# Changing a nanobody's side chains against a Clostridium repeat protein

A lysine projects from a helix of the target, with hydrophobic side chains nearby, so a binder arriving there meets both charge and grease. The target is a tetratricopeptide repeat protein from Clostridium, possibly just one domain of it, and the binder is a nanobody of 114 residues. Every structure here is computed, and every gain, loss or tie is an estimate that has not been measured.

Target sequence: MFEIIERDLEDILKEKIKSCNFAIENIDSLESIKHMDKVYLSRAQFRLTLIKEFNYDDTYEEVLKDVEEALKINPNNLNGQKLKVEVEELLKNS

Starting nanobody: QVQLVESGGGLVQVGGSLRLSCVVSGSISRNYDIGWYRQAPGKRREMVADISQFGFPIYAGSVKGRFTISRDNAKKTSYLQMNNVKPEDTGVYYCRLDSGKGYWGQGTQVTVSS

Co-folded model of the target and the binder:
């Protein structure tokens, strides 16, 4: 059961990242620039989960770049600030 | 202990609307994604929509423009608004929560009749 659940989550995360990629690649046609901080943070968290739980080759630097893009859009995003601290800690220990 | 309870399923006519709810109970932070999946008889369970912990929604192509996912973190509830339903939307709709582990609800039946 866990194997099925774990494999489902991995596939789900990959599909979610594709949706984030599409939104980021089409940013000029999006309704609100405010929502783009959420897109970058979502991609950062999906990538981070793939690295930590599924041993993916993405780097913590790539995750940090997404968090930093989110904070450029909305510096007051508390979730972004918290995620930045977490990723910086992981980089320091890698 | 995390539990998910779906409600709002039932019979709906083609072109009609229906709203599903998923209530999350138990000891959990807001650091979870929550989504809606459906399974028709004889078919695999498929993702319908997901909303990230940050509020970014994702939709399957087959429902984009017709369905809307939302979440109310204060009520620990996700909603799936189903508009302009089609016969192929018939199935059991499951709520799923992802927080490092996946949790499933028991499902709610949606039947689209012509």
């Amino acid at each position: 059961m866990f194997e099925i659940i774990e494999r489902d989550l991995e596939d789900i995360l990959k599909e979610k990242i594709k949706s984030c990629n599409f939104a980021i690649e089409n940013i000029d046609s999006l309704e609100s620039i405010k929502h783009m901080d959420k897109v970058y943070l979502s991609r950062a968290q999906f990538r981070l989960t793939l690295i930590k739980e599924f041993n993916y080759d993405d780097t913590y630097e790539e995750v940090l770049k997404d968090v930093e893009e989110a904070l450029k859009i909305n510096p007051n995003n508390l979730n972004g600030q918290k995620l930045k601290v977490e990723v910086e800690e992981l980089l320091k220990n890698s | 202990q995390v539990q998910l309870v779906e409600s709002g399923g039932g019979l709906v006519q083609v072109g009609g609307s229906l709203r599903l709810s998923c209530v999350v109970s138990g000891s959990i932070s807001r650091n979870y994604d929550i989504g809606w999946y459906r399974q028709a008889p004889g078919k695999r369970r498929e993702m319908v929509a997901d909303i990230s912990q940050f509020g970014f929604p994702i939709y399957a192509g087959s429902v984009k423009g017709r369905f809307t996912i939302s979440r109310d973190n204060a009520k620990k509830t996700s909603y799936l608004q189903m508009n302009n339903v089609k016969p192929e939307d018939t199935g059991v709709y499951y709520c799923r929560l992802d927080s490092g582990k996946g949790y499933w609800g028991q499902g709610t039946q949606v039947t689209v009749s012509s």

Residues are numbered straight along each chain, without an antibody numbering scheme. That lysine is the target's Lys16, and in the starting model it forms salt bridges with the nanobody's Asp33 and Asp50. The nanobody's CDR2 loop lies across the neighboring helical surface, while its CDR3 loop and framework reach toward the target's Leu9 and Ile12. Each trial changes the current lead, which at first is the starting design.

Trial 1. The interaction made by the Phe56Ile variant is predicted to lose a great deal of strength against the current lead. In the starting design, this CDR2 phenylalanine rests against the target's Cys20, Ala23, Lys38, Val39 and Ser42. With isoleucine, no reliable bound arrangement emerges. Both side chains are hydrophobic, so shape may be the trouble: isoleucine branches right beside the backbone, where phenylalanine does not. Phe56 stays for the next trial.

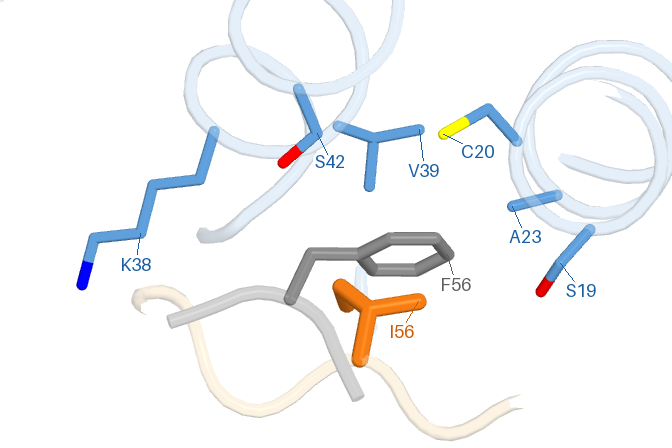
Phe56Ile near the target's Cys20, Lys38, Val39 and Ser42, with the old side chain in gray, the new one in orange and target residues in blue. The close-ups each come from a single predicted structure, whose polar contacts are dashed; some don't hold up in repeat predictions, and the text doesn't count them.

Trial 2. Predicted affinity after Ser52Thr stands above that of the current lead. The CDR2 serine hydrogen bonds to the target's Ser42; threonine keeps that bond and also packs against Ser42 and Phe46. Elsewhere, the binder's Ile58 reaches Phe46, while its Phe56 leaves Ser42 and its Asp98 leaves Leu9. Threonine's extra methyl group plausibly fills a little space without sacrificing the hydroxyl. The change is carried forward.

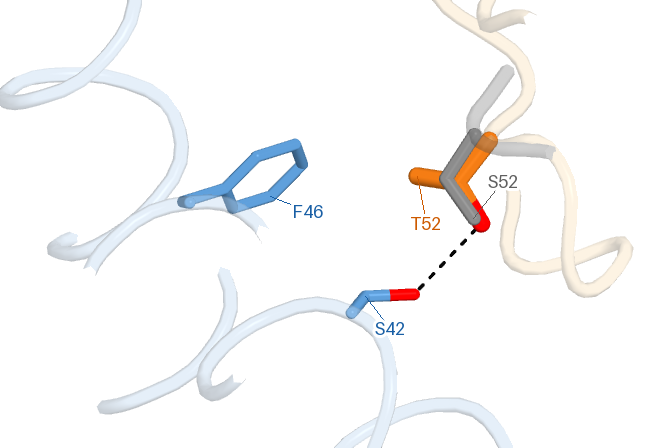
Ser52Thr beside the target's Ser42 and Phe46.

Trial 3. If I had to sum up the prediction for Gly55Asp + Lys101Arg in a word, it'd be better. In CDR2, Gly55 only grazes the target's Lys38, whereas aspartate settles against it. In CDR3, Lys101 has no consistent partner, and arginine just brushes the target's Leu9. The binder's Asp98 also regains its contact with Leu9. An acid next to a lysine makes chemical sense, but the changes arrive together, so neither can claim the credit. Both join the current lead.

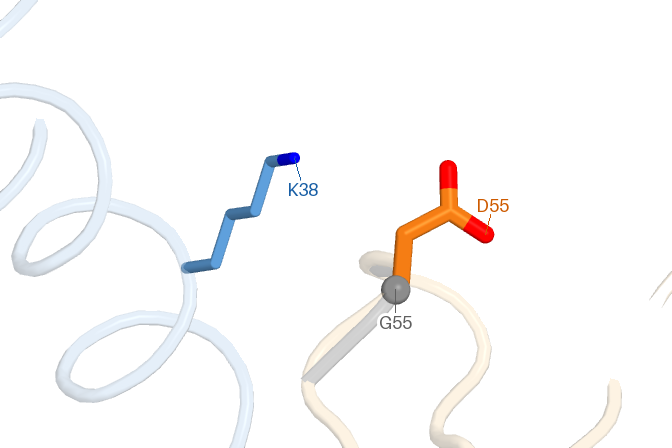
Gly55Asp beside the target's Lys38.

Trial 4. With Asp50Asn, modelled binding deteriorates sharply versus the current lead. The CDR2 aspartate both packs against the target's Lys16 and forms a salt bridge with it. Asparagine, similar in size but neutral, keeps the packing and loses the bridge. The nanobody also shifts, and its Asp55 comes away from Lys38. Since the side chain's shape hardly differs, the missing negative charge is the likely cause, and Asp50 is retained.

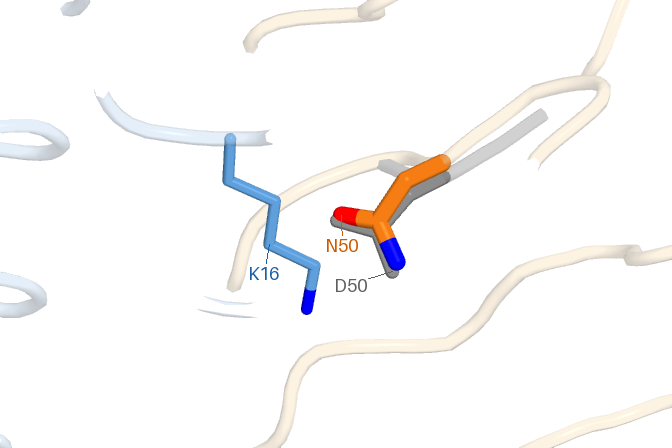
Asp50Asn next to the target's Lys16.

Trial 5. Next to the current lead, the Phe54Ile variant is expected to bind the target far worse. The CDR2 phenylalanine spreads over the target's Lys38, Leu41, Ser42, Gln45 and Asn79, and the isoleucine version cannot be placed with confidence. A flat ring can lie on the carbon portions of polar side chains as well as on leucine. A smaller, branched group probably cannot cover the same ground, so the ring stays.

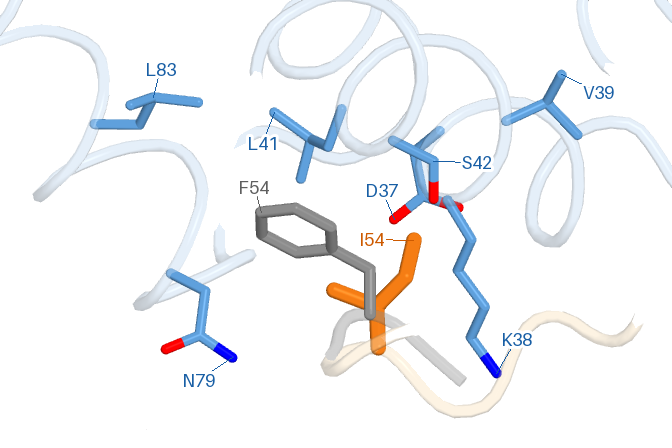
Phe54Ile laid onto the earlier design's pose, near the target's Lys38, Leu41, Ser42 and Asn79.

Trial 6. Following Asp50Gly + Arg96Thr, this binder is predicted to hold the target much less tightly than the current lead does. The pair removes Asp50's salt bridge to the target's Lys16 and shortens the CDR3 arginine that leans on the target's Ile12. No dependable complex results. Given trial 4, losing the acid could be explanation enough, but the share owed to Arg96Thr is unknown. Neither change is kept.

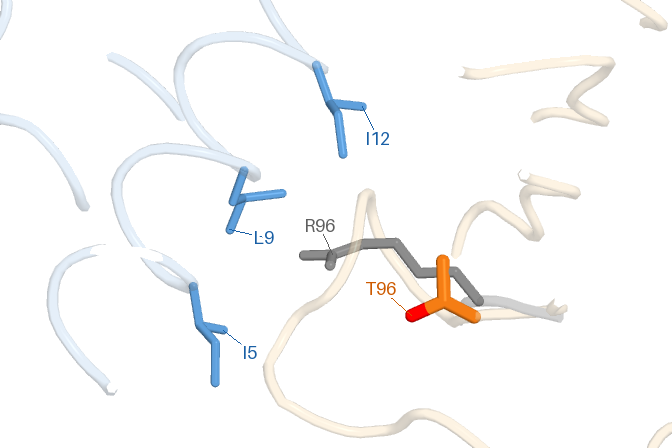
Arg96Thr laid onto the earlier design's pose, near the target's Ile5, Leu9 and Ile12.

Trial 7. The Phe54Gly variant's computed interaction is far weaker than that of the current lead. Glycine leaves no side chain to cover the patch around the target's Leu41 and Gln45, and the model settles on no convincing position for the nanobody. Lost packing is the simplest reading, though glycine may also loosen the loop. Phe54 remains.

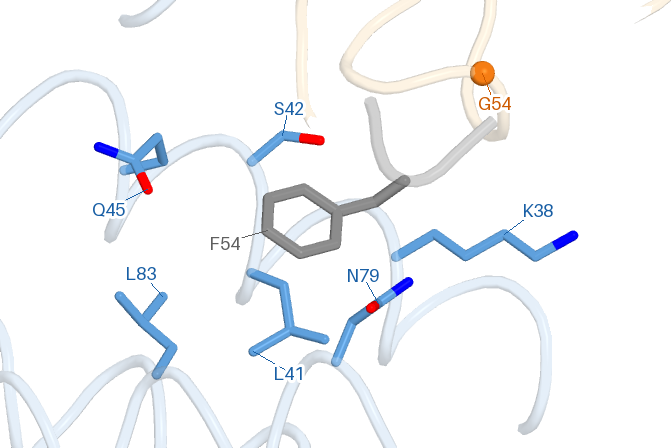
Phe54Gly laid onto the earlier design's pose, near the target's Leu41, Ser42, Gln45 and Asn79.

Trial 8. Affinity after Ile58Val is predicted to fall well below that of the current lead. The CDR2 isoleucine touches the target's Lys16 and Ser19; valine, one carbon shorter, reaches only Ser19. The binder's Asp55 also loses Lys38, and its Asp98 loses Leu9. That last carbon may help hold the lysine where the binder's acids can meet it, which would explain a large cost for so small a trim. Ile58 stays.

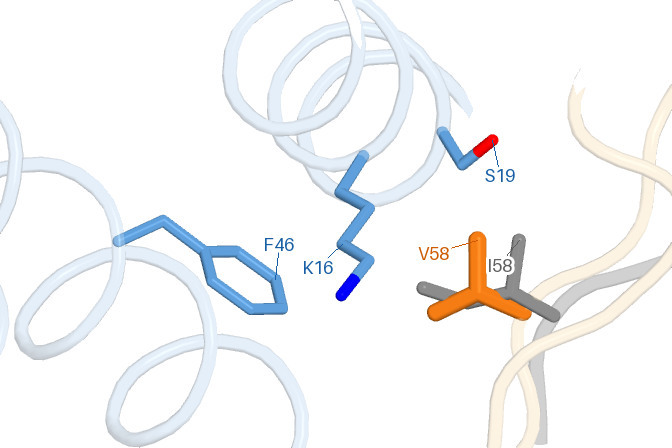
Ile58Val with the target's Lys16, Ser19 and Phe46.

Trial 9. For Phe54Asp, the short version of the prediction is much worse. A small charged group replaces the ring lying across the target's Lys38, Leu41 and Gln45, and no trustworthy binding mode appears. Lys38 might seem a natural partner for an acid, but any attraction apparently fails to make up for the lost surface. All the replacements so far point to a need for broad packing here, and the change is dropped.

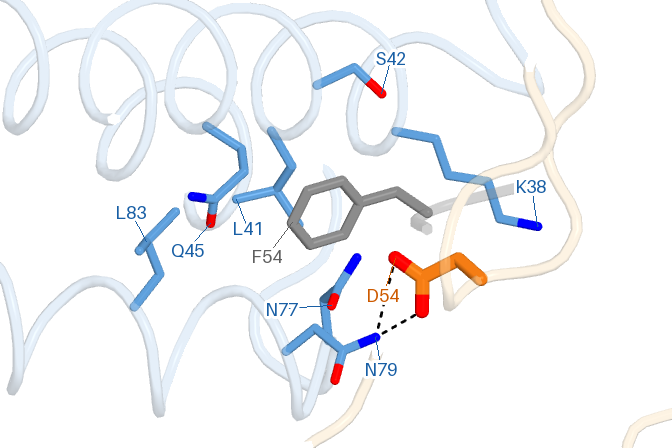
Phe54Asp among the target's Lys38, Leu41, Ser42, Gln45 and Asn79.

Trial 10. With Asp98Tyr, predicted binding declines versus the current lead. In the lead, this CDR3 aspartate contacts the target's Leu9 and forms a salt bridge with Lys16. Tyrosine keeps only the Leu9 contact. The nanobody moves, bringing its own Arg96 close to Lys16, positive charge against positive charge. Trading an attraction for a repulsion probably accounts for the loss, which is milder than those at position 50. Asp98 is kept.

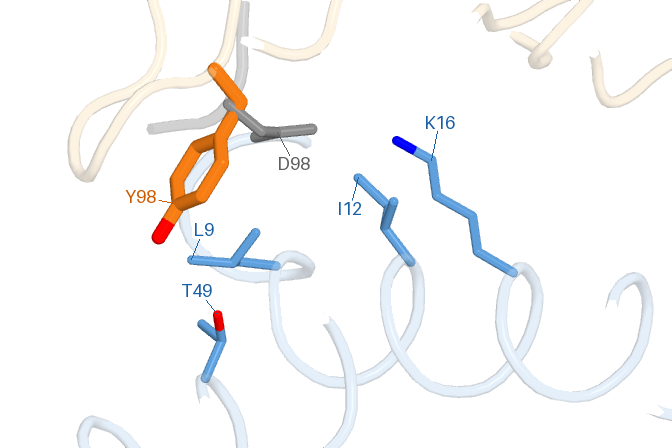
Asp98Tyr near the target's Leu9, Ile12 and Lys16.

Trial 11. Compared with the current lead, the Thr52Leu variant is modelled as binding far worse. Threonine hydrogen bonds to the target's Ser42 and fits against Ser42 and Phe46; with leucine, the complex has no well-defined geometry. Leucine is bulkier and has no hydroxyl, and either difference could be responsible. The threonine stays.

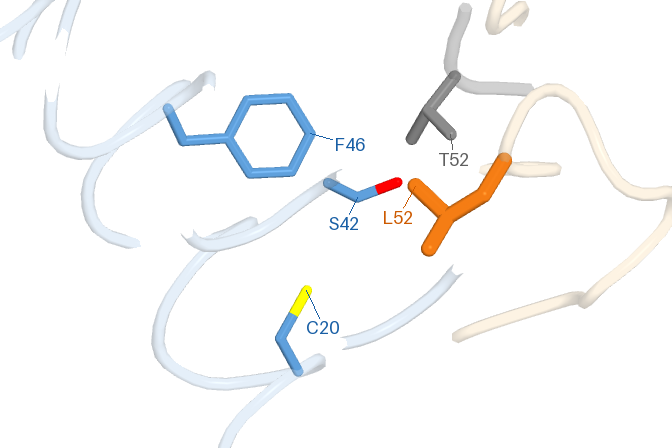
Thr52Leu near the target's Cys20, Ser42 and Phe46.

Trial 12. Following Asp50Glu, the nanobody is expected to bind much less tightly than the current lead. Glutamate offers the target's Lys16 the same negative charge on a chain one carbon longer, yet the modelling finds no credible fit. Together with the asparagine result, this suggests that position 50 needs both the charge and aspartate's short reach. Asp50 is left in place.

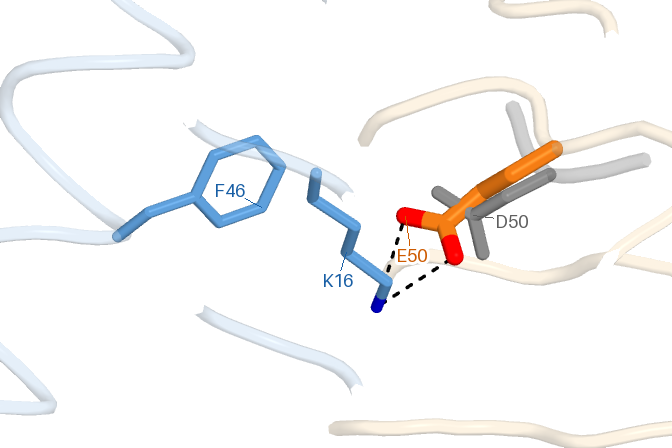
Asp50Glu near the target's Lys16 and Phe46.

Trial 13. The interaction of the Thr52Asn variant is computed to be far weaker than the current lead's. Asparagine could in principle replace threonine's hydrogen bond to the target's Ser42, but no reliable placement emerges. Polarity alone seems insufficient: the amide reaches farther than a hydroxyl and brings no methyl group to set against the target's Phe46. Thr52 is retained.

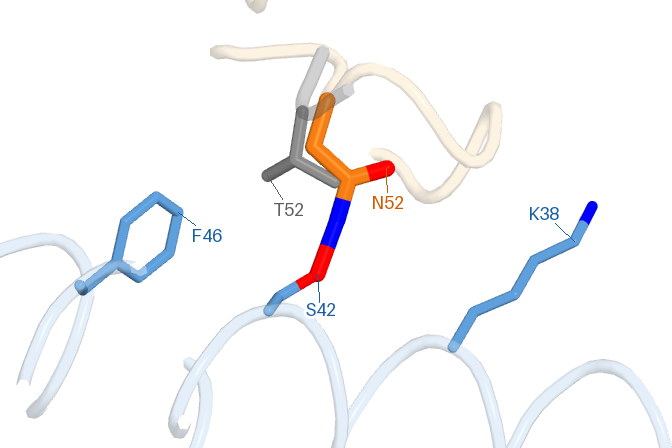
Thr52Asn near the target's Lys38, Ser42 and Phe46.

Trial 14. Predicted affinity after Phe56Ala stands far above that of the current lead. The ring touches the target's Cys20, Lys38 and Val39, and alanine keeps Lys38 and Val39. The nanobody repositions, so that its framework Met47 packs against the target's Glu15 and Lys16 and makes a backbone hydrogen bond to Glu15. In exchange, the binder's Phe54 and Asp55 leave Lys38, and its Asp98 leaves Leu9. The ring may have been propping the nanobody away from a better fit. Isoleucine, tried in the starting design, may have been too bulky near the backbone to give the same relief. Ala56 is carried forward.

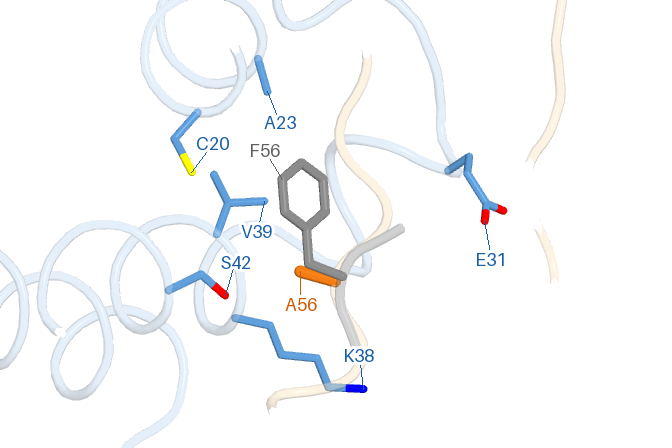
Phe56Ala near the target's Cys20, Lys38, Val39 and Ser42.

Trial 15. Summed up in a word, the prediction for Asp55Gly is neutral. In the current lead, Asp55 only skims the target's His35 and Lys38, and glycine does the same, although the binder's Asp33 loses its contact with Phe46. The aspartate seems to add little in the new orientation, which does not settle what it contributed in trial 3. With nothing gained, Asp55 stays.

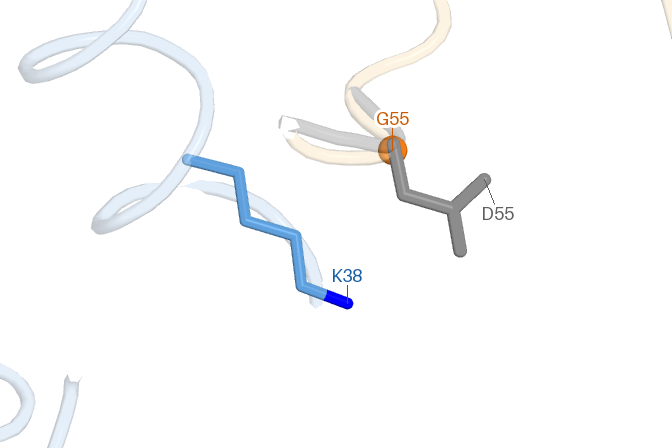
Asp55Gly beside the target's Lys38.

Trial 16. With Tyr59Asn, modelled binding holds about steady versus the current lead. This CDR2 residue hydrogen bonds to the target's Ser19 through its backbone, and asparagine preserves the bond, which probably explains the tolerance. A hydrogen bond from the binder's Trp104 to the target's Asp8 disappears at no evident cost. The lead keeps Tyr59.

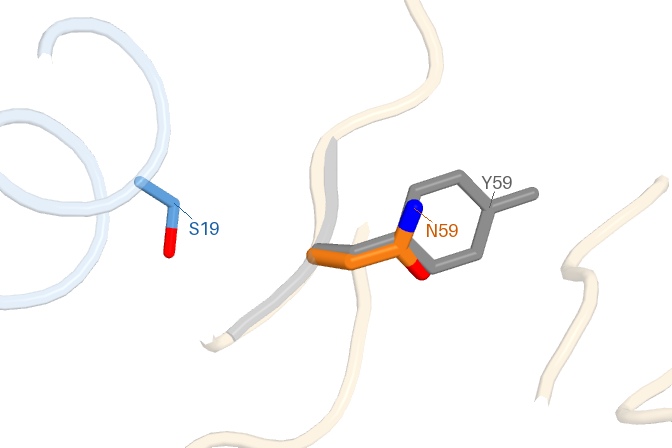
Tyr59Asn beside the target's Ser19.

Trial 17. Set against the current lead, the Thr52Gln variant is predicted to bind far worse. Threonine's snug contacts with the target's Ser42 and Phe46 give way to a complex too uncertain to interpret. Glutamine, like leucine and asparagine, extends farther than serine or threonine and lacks their hydroxyl, so the site probably has room only for a short side chain. The change is not kept.

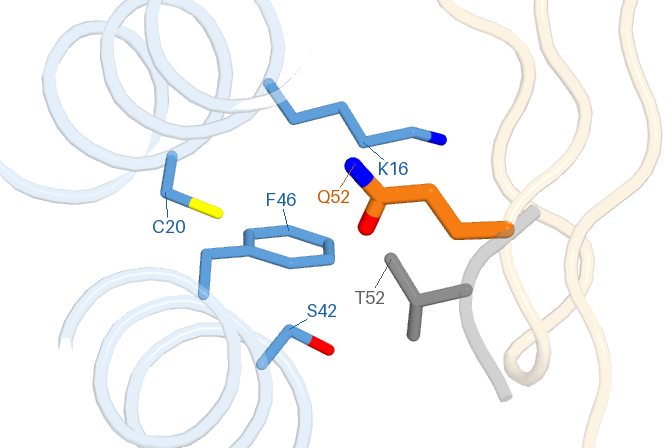
Thr52Gln near the target's Lys16, Cys20, Ser42 and Phe46.

The best design overall comes from trial 14 and carries Ser52Thr + Gly55Asp + Phe56Ala + Lys101Arg. Its interface is confidently modelled, and its predicted binding is far better than the starting nanobody's.

Final nanobody: QVQLVESGGGLVQVGGSLRLSCVVSGSISRNYDIGWYRQAPGKRREMVADITQFDAPIYAGSVKGRFTISRDNAKKTSYLQMNNVKPEDTGVYYCRLDSGRGYWGQGTQVTVSS

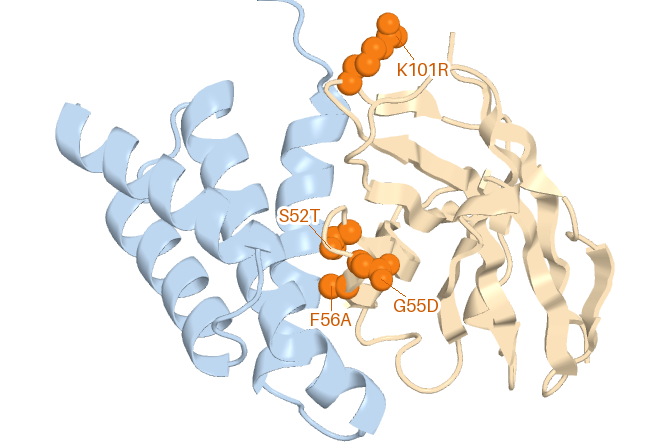
The whole final complex, with the target in pale blue, the binder in pale orange and side chains that differ from the start as orange spheres.

So what does this target want? The predictions favor surrounding its Lys16 with aspartates, at binder positions 33, 50 and 98, with isoleucine at 58 packed alongside. Position 50 looks especially strict about charge and length, while Asp33 is untested. In CDR2, they favor phenylalanine at 54 over the target's Leu41 and Gln45, threonine at 52 against Ser42 and Phe46, and a small alanine at 56 beside Lys38 and Val39.

The framework contributes to the final model too, though no trial changes it: Met47 meets the target's Glu15, Tyr37 and Trp104 rest on Ile12, and Lys64 pairs with Asp28. Binder positions 55 and 59 tolerate the replacements tried. The predictions advise against removing the acid at 50 or 98, lengthening it at 50, putting longer side chains at 52, giving up the ring at 54, using isoleucine at 56, or shortening Ile58.